Side-chain substitutions in a minibinder against a bacterial protein

The target is a bacterial type I secretion C-terminal target domain-containing protein, or possibly one domain of it.

Target sequence: DRLYSSVFKIGVAAGSTTPSNYLDANSTPIVGAYGTLTVNLDGTYSYQANGKIADLGKDDVFTYKIETLDGTVNTQTLTIKVDADNVLIGTPDAGTTGNDIAVSQSANEVFTLGDGADLLIYNVLNGSSPTGGNGTDQWLDFNMSEGDKIDVSSLLSGATTDNINNYLSVSISGNQVTLLVDRDGSSGGISTPTALLTLTNEDHATNPITRLVALLNNNSIIY

Starting minibinder: MSSELEGWEELSRSDIENLTVTLLYLAIRATRMELEEARREGRSERRIRRIEEMLERLERIFLRKYEEERGEVEFSPEVVEMYREVERKYR

Predicted structure:
């Protein structure tokens, strides 16, 4: 995507305020209301939404000014409707090379979301179910380095950074890493850790606790 | 090794000073498991010593961070229990 074809200087700000300065870095992230706009000095740009379902359909507004070589300054707005590049609901489907949002449904789904920072979201479909009614899914091409994330926040009431060990655990079998959830924490009584999602193509380690630490420390799990 | 990570190797690469108290608790559990397995499997004395050194480093950072956050944070019972154990160890 491109803001302007003959750019000498470009400045960008979130919202409706005209930017006071021009950018000097080759690539600059600008935090908006619902995501982050990355602007390059050649006038190209990309946008990454924060990945919240509540933001779908909202408009994120940025104001930019461009100075051409002849000193002419133009000010424009860029309005980005928060929409995933692709939204996959329940049914296995190939994602795109962009950032996709997948929403789990009641079946045992198999997701292949492609390149990009993809987001898999778990809602409560059945409040009495150990998985919230989402079954047990597979994500065949999960990739931490691409920024892929798993949102289990709706499933885990009361989870915080200080007690998350009561809500999440990992088991490992071969090259599969399975995320298990205990929706009311280990002190809740009747709930036990239950398989929610298997990440395939992970190299096997014999210590599931260090895999959980890696996922949490990388912010790959939203809770 | 580069396509397969053991728990000790993964933790050695991490910036453990930045781990939260709960993540340090988990890292300590993982490192204890690795140490027990290394001893059981008869791994080299050099490898066992490296794991022991990592474990001590994790435990001391855990104590420091727990003390900094106590009273501000409600830790899980398992984290509190580990604190009591580790605090006695380095008293």
């Amino acid at each position: 995507d491109r803001l302007y074809s003959s750019v000498f200087k470009i400045g960008v700000a979130a919202g409706s305020t005209t930017p006071s300065n021009y950018l000097d870095a080759n690539s600059t992230p600008i935090v908006g209301a619902y995501g982050t706009l990355t602007v390059n000095l050649d006038g190209t740009y990309s946008y990454q939404a924060n990945g919240k379902i509540a933001d779908l359909g909202k408009d994120d507004v940025f104001t930019y000014k461009i100075e051409t070589l002849d000193g002419t300054v133009n000010t424009q707005t860029l309005t980005i409707k928060v929409d995933a590049d692709n939204v996959l609901i329940g049914t296995p489907d190939a994602g795109t090379t962009g950032n996709d949002i997948a929403v789990s449904q009641s079946a045992n789904e198999v997701f292949t979301l492609g390149d990009g920072a993809d987001l898999l979201i778990y809602n409560v479909l059945n409040g009495s179910s150990p998985t919230g009614g989402n079954g047990t899914d597979q994500w065949l091409d999960f990739n931490m380095s691409e920024g892929d994330k798993i949102d289990v926040s709706s499933l885990l009431s009361g989870a915080t950074t200080d007690n998350i060990n009561n809500y999440l655990s990992v088991s490992i079998s071969g090259n599969q890493v399975t995320l298990l959830v205990d929706r009311d924490g280990s002190s809740g009584g009747i709930s036990t850790p239950t398989a929610l999602l298997t990440l395939t193509n992970e190299d096997h380690a014999t210590n599931p606790i260090t895999r959980l630490v890696a996922l949490l420390n990388n912010n790959s799990i939203i809770y | 090794m580069s396509s397969e990570l053991e728990g000790w190797e993964e933790l050695s690469r991490s910036d453990i000073e930045n781990l939260t108290v709960t993540l340090l608790y988990l890292a300590i559990r993982a490192t204890r498991m690795e140490l027990e397995e290394a001893r059981r499997e008869g791994r080299s004395e050099r490898r066992i010593r490296r794991i022991e050194e990592m474990l001590e480093r994790l435990e001391r950072i855990f104590l420091r961070k727990y003390e900094e956050e106590r009273g501000e944070v409600e830790f899980s019972p398992e984290v509190v229990e580990m604190y009591r154990e580790v605090e006695r160890k380095y008293r």

All structures and changes in binding described here are computed predictions, not measurements.

1. The first substitution is D15->N, at a binder loop residue with no steady target contact. Predicted affinity increases greatly, and the variant becomes the running best. N15 makes no steady contact either, but elsewhere binder L5 gains a backbone hydrogen bond with target T206, binder E10 a salt bridge with target R211, and binder E34 a hydrogen bond to target N207. Binder R29 leaves target I209. Removing the charge may help indirectly, by letting the binder settle differently.

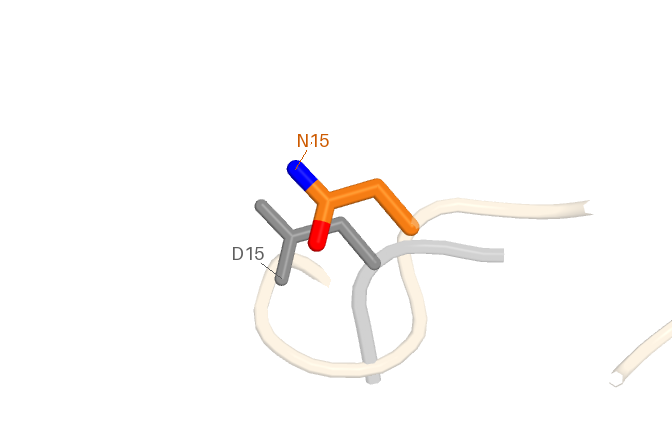
D15->N, with the old side chain gray and the new one orange; target residues, blue in close-ups, are too distant to appear here. Only one of the repeated predictions is pictured each time, with dashes for its possible hydrogen bonds; the text follows the consensus of the predictions, so the two can differ.

2. This step pairs L23->R with V73->L. Binder L23, in helix 2, rests against target V213, L216 and N217, while the binder's loop residue V73 touches target D162. The predicted loss is large, and the running best stands. The variant cannot be placed reliably on the target. A charged arginine against a largely nonpolar patch is a likely cause, although the two substitutions are not tested separately.

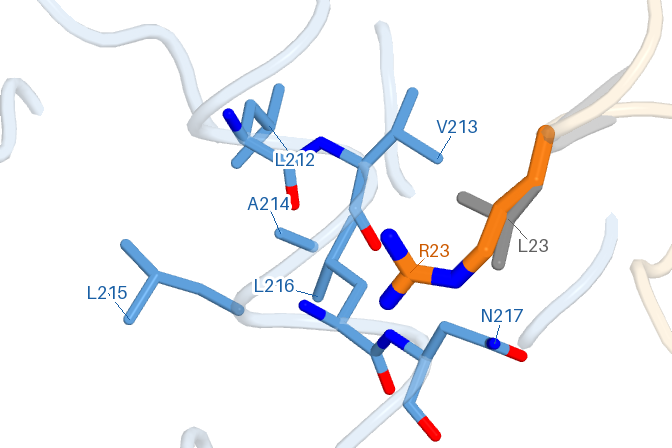
L23->R, with the variant superimposed on the earlier pose, beside target residues L212 through N217.

3. S2->D changes a loop serine near the binder's N terminus that has no lasting contact with the target. Predicted affinity is essentially unchanged, and the substitution is not kept. The aspartate also finds no partner, which probably explains why its charge matters so little.

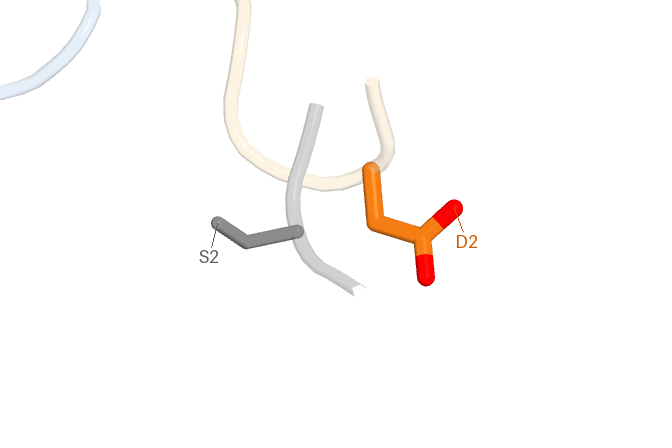
S2->D, with no target residue near enough to draw.

4. In binder helix 2, L26->F replaces a leucine that lies against target N165, I209 and V213. The predicted effect is strongly negative. Phenylalanine retains only the contact with N165, and packing is also lost between binder L23 and target N217 and between binder E34 and target N207. New contacts from binder E10 to target A214 and from binder N15 to target N217 do not compensate. The rigid ring seems unable to fit where leucine meets the target's nonpolar side chains.

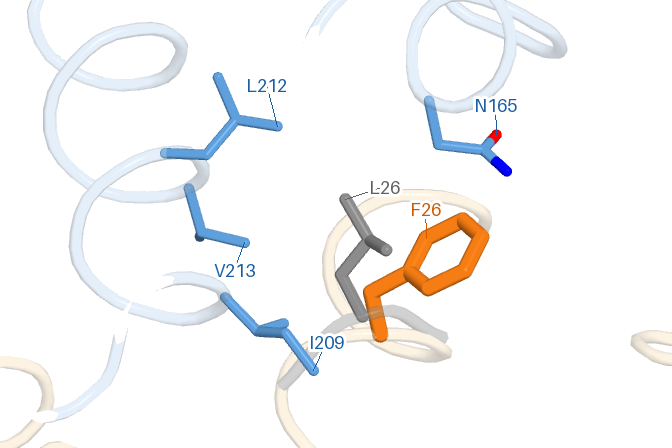
L26->F among target N165, I209, L212 and V213.

5. L23->M alters the binder leucine that touches target V213, L216 and N217. Predicted affinity decreases, so leucine stays. Methionine still reaches L216 and N217 but loses V213. Both side chains are nonpolar and similar in size, which suggests that leucine's branched shape is what lets it cover the whole patch.

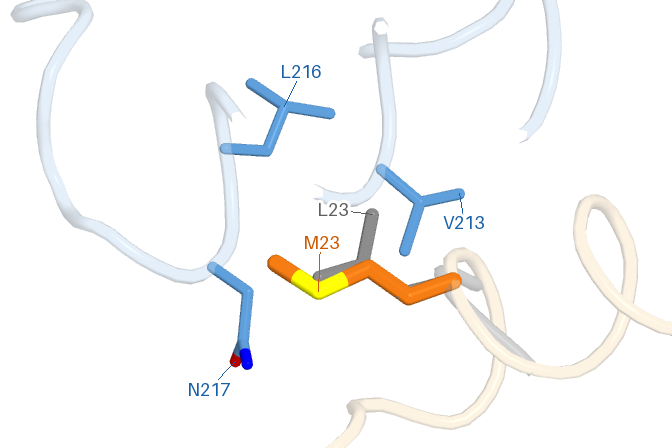
L23->M beside target V213, L216 and N217.

6. L23->A cuts the same leucine, with its contacts to target V213, L216 and N217, back to a methyl group. A large predicted loss follows. Alanine only grazes V213 and reaches neither of the others. It suits a helix well, so missing packing is a likelier explanation than a disturbed binder helix.

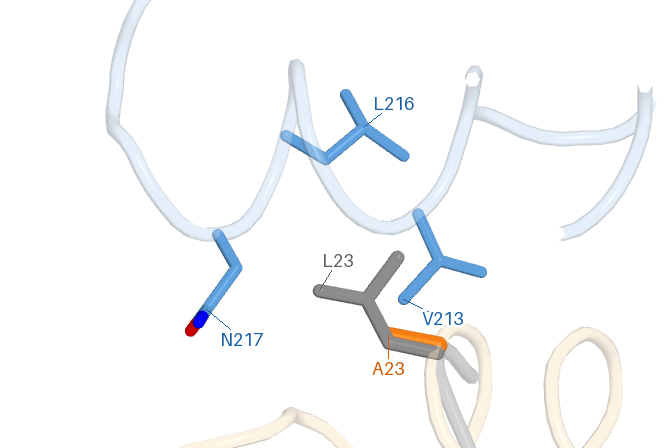
L23->A facing target V213, L216 and N217.

7. A30->L enlarges a residue of binder helix 2 that sits against target I209. Predicted affinity decreases sharply, and alanine is retained. No dependable bound arrangement emerges, so the leucine's contacts are unknown. The helix probably approaches the target too closely here to accommodate a larger side chain, even a nonpolar one.

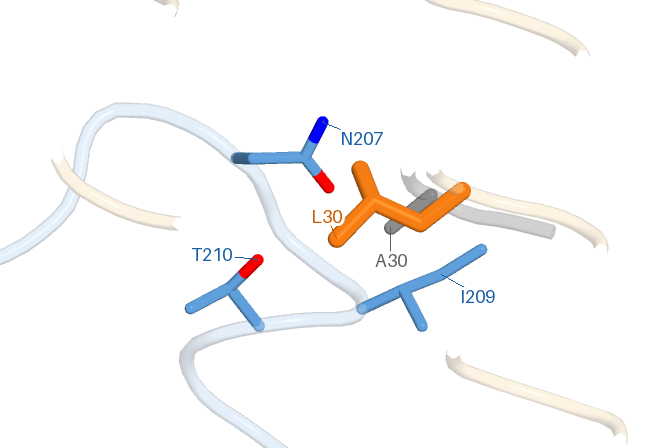
A30->L near target N207, I209 and T210.

8. L19->Y and L26->V are made together. Binder L19, in a loop, touches target V213 and N217, and binder L26 touches target N165, I209 and V213. The result is a large predicted loss, and neither is kept. How the variant would sit on the target is uncertain. Tyrosine may crowd its site, while valine is shorter than leucine and less favorable in a helix; either or both could be responsible.

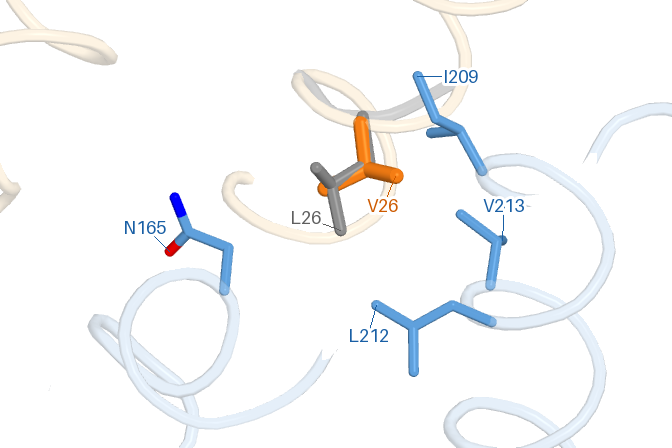
L26->V, with the variant overlaid on the earlier pose, among target N165, I209, L212 and V213.

9. S3->G and S14->M replace two binder loop serines, neither in steady contact with the target. There is a predicted gain, and both substitutions join N15 in the running best. M14 now lies against target V213 and A214, while G3 brushes target H204. Extending the nonpolar contact along the target helix is a plausible reason, but this step cannot divide the credit between the two.

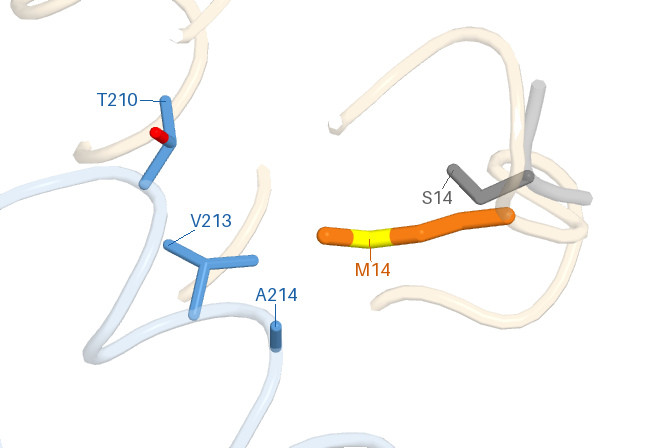
S14->M beside target T210, V213 and A214.

10. L11->V shortens a side chain in binder helix 1 that leans on target T210. The predicted effect is negative, so L11 remains. Valine still touches T210, but binder L19 loses target V213, and binder E10 trades its packing against target R211 for target A205. A shorter side chain that branches next to the backbone may shift helix 1 and disturb its neighbors.

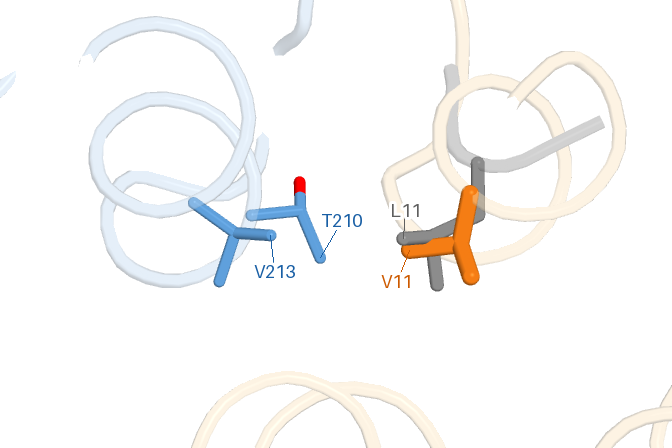
L11->V next to target T210 and V213.

11. S2->D is now combined with R50->E. In the running best, binder S2 lightly touches target H204, and R50, in binder helix 3, has no steady target contact. Predicted affinity stays about level, and the pair is not adopted. D2 likewise only skims H204, and E50 finds no partner, while binder E10 exchanges its hydrogen bond to target T210 for simple packing. Both positions appear too peripheral for added negative charge to matter.

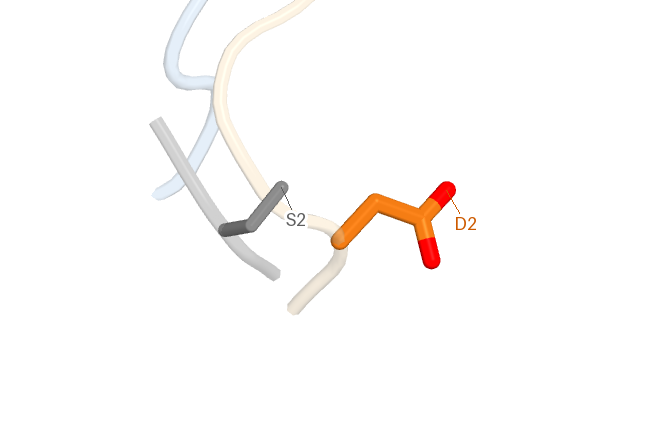
S2->D, with the earlier binder superimposed on the new pose and no target residue within drawing range.

12. L11->V and A30->K change the binder residues that rest on target T210 and I209, respectively. Predicted affinity decreases steeply, leaving the running best in place. The variant has no well-defined position on the target. Valine alone brings a predicted loss in step 10, and the long, charged lysine probably adds crowding of the kind inferred for leucine in step 7.

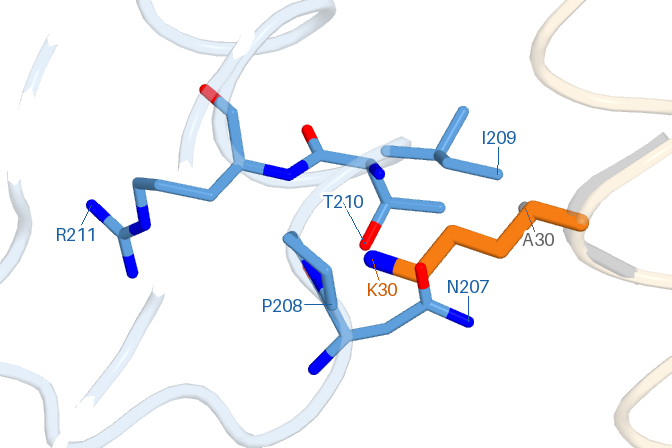
A30->K, with the variant overlaid on the earlier pose, beside target residues N207 through R211.

13. G7->L is paired with L23->W. G7, in binder helix 1, makes slight contact with target N207 and T210, and binder L23 covers target V213, L216 and N217. The pair produces a large predicted loss and is set aside. The modelled complex is too uncertain to show new contacts. Both substitutions add considerable bulk where the proteins meet, so either might hold the surfaces apart.

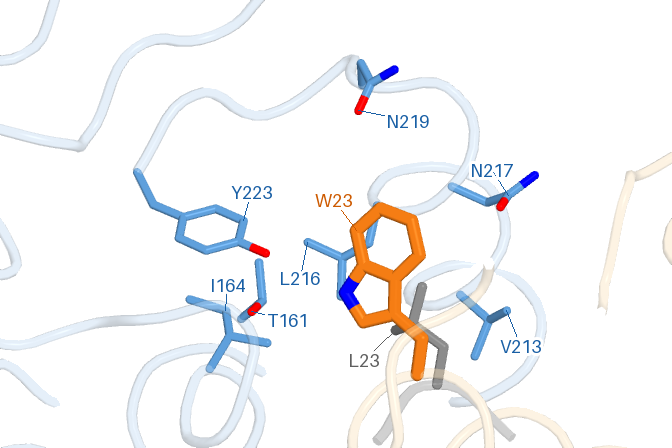
L23->W with surrounding target residues, including I164, V213, L216, N217 and Y223.

14. V86->I slightly enlarges a residue in binder helix 4 that has no steady contact with the target. The predicted effect is neutral, and valine stays. Isoleucine does not engage the target either, and so conservative a change presumably leaves the binding face undisturbed.

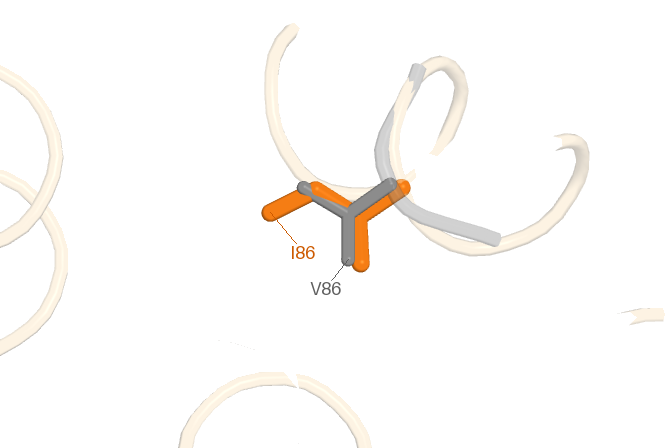
V86->I, with no target residue close enough to show.

15. L5->V changes a binder loop residue whose backbone forms hydrogen bonds with target H204 and T206. Predicted affinity hardly moves, and the running best is unchanged. Valine preserves those bonds, although packing lapses between binder E10 and target R211 and between binder M14 and target V213. The position is probably tolerant because it holds the target through its main chain.

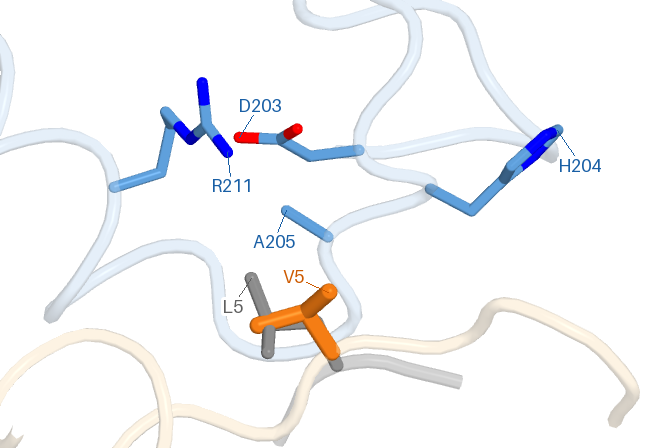
L5->V near target D203, H204, A205 and R211.

16. L5->I replaces the same leucine, again at the backbone link to target H204 and T206. There is no appreciable predicted gain or loss, so leucine is kept. Isoleucine maintains the link and also touches target A205, while binder E10 loses its hydrogen bond to target T210 and its packing against target R211. These changes may offset each other, and the result again suggests that the backbone matters most here.

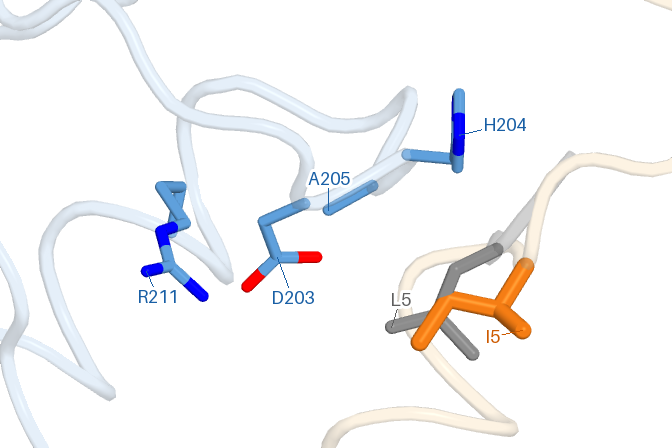
L5->I alongside target D203, H204, A205 and R211.

17. G3->S and L23->G come together. Binder G3 brushes target H204, and binder L23 lies across target V213, L216 and N217. Predicted affinity decreases, and neither is carried forward. S3 has no steady contact, and G23 scarcely reaches V213. Binder M14 gains contact with N217, while binder E10 settles against target A205 and T210, losing its hydrogen bond to T210 and its packing against target R211. The missing leucine is the likely main cause, though it is not isolated. The loss is milder than with alanine in step 6, perhaps because M14, absent there, partly compensates.

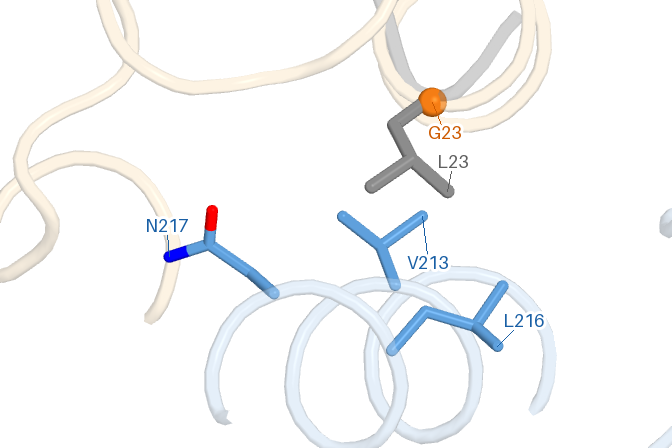
L23->G opposite target V213, L216 and N217.

18. G7->Q adds a polar side chain where binder helix 1 just meets target N207 and T210. The predicted loss is large, and glycine remains. Glutamine packs against both residues and hydrogen-bonds to T210, and binder L5 gains packing against target H204. However, hydrogen bonds are lost from binder E10 to T210 and from binder E34 to N207, as is a bond from the L5 backbone to target T206. The new side chain appears to make its own contacts by displacing more valuable ones.

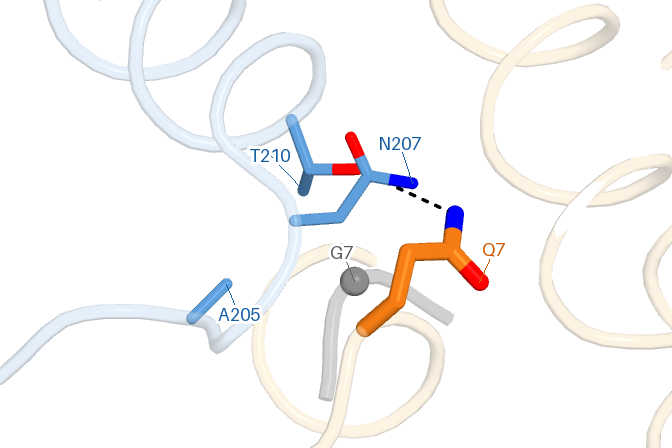
G7->Q among target A205, N207 and T210.

The best design overall comes from step 9 and carries S3->G, S14->M and D15->N. Its predicted affinity is far higher than that of the starting design, and its interface is modelled with confidence.

Final sequence: MSGELEGWEELSRMNIENLTVTLLYLAIRATRMELEEARREGRSERRIRRIEEMLERLERIFLRKYEEERGEVEFSPEVVEMYREVERKYR

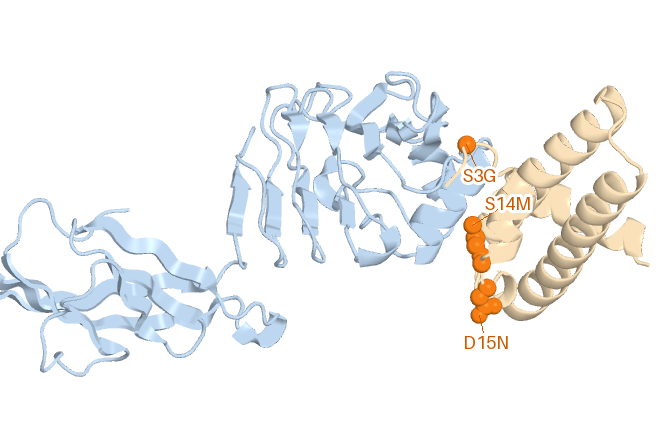
The final complex, with the target pale blue, the binder pale orange and the side chains that differ from the start as orange spheres.

For this target, the predictions favor a binder that covers the helical surface from target I209 to N217 with closely fitting nonpolar side chains. Leucine is preferred at binder position 23, against target V213, L216 and N217, and at position 26, against target N165, I209 and V213. Binder L11, M14 and L19 extend this patch. Where the binder approaches target N207, I209 and T210, small residues are favored: glycine at position 7 and alanine at 30.

Polar contacts surround this center in the model. The backbone of binder L5 pairs with target H204 and T206, and does so with valine or isoleucine as well. Binder E10 engages target T210 and R211, binder R13 forms a salt bridge with target D203, and binder E34 hydrogen-bonds to target N207. Binder T22 bonds to the backbone of target T161 and D162, and binder V73 also touches D162. Apart from position 5, none of these is varied alone. Asparagine is strongly favored over aspartate at binder position 15, though no direct contact explains why.

The predictions argue against shortening binder L11 or L23, replacing L23 with methionine or L26 with phenylalanine, and enlarging G7 or A30. Charge or aromatic bulk at position 23 also looks unfavorable, though it appears only in paired substitutions. The changes tried at binder positions 2, 50 and 86 make little predicted difference, and an added contact is best avoided when it costs the hydrogen bonds around it.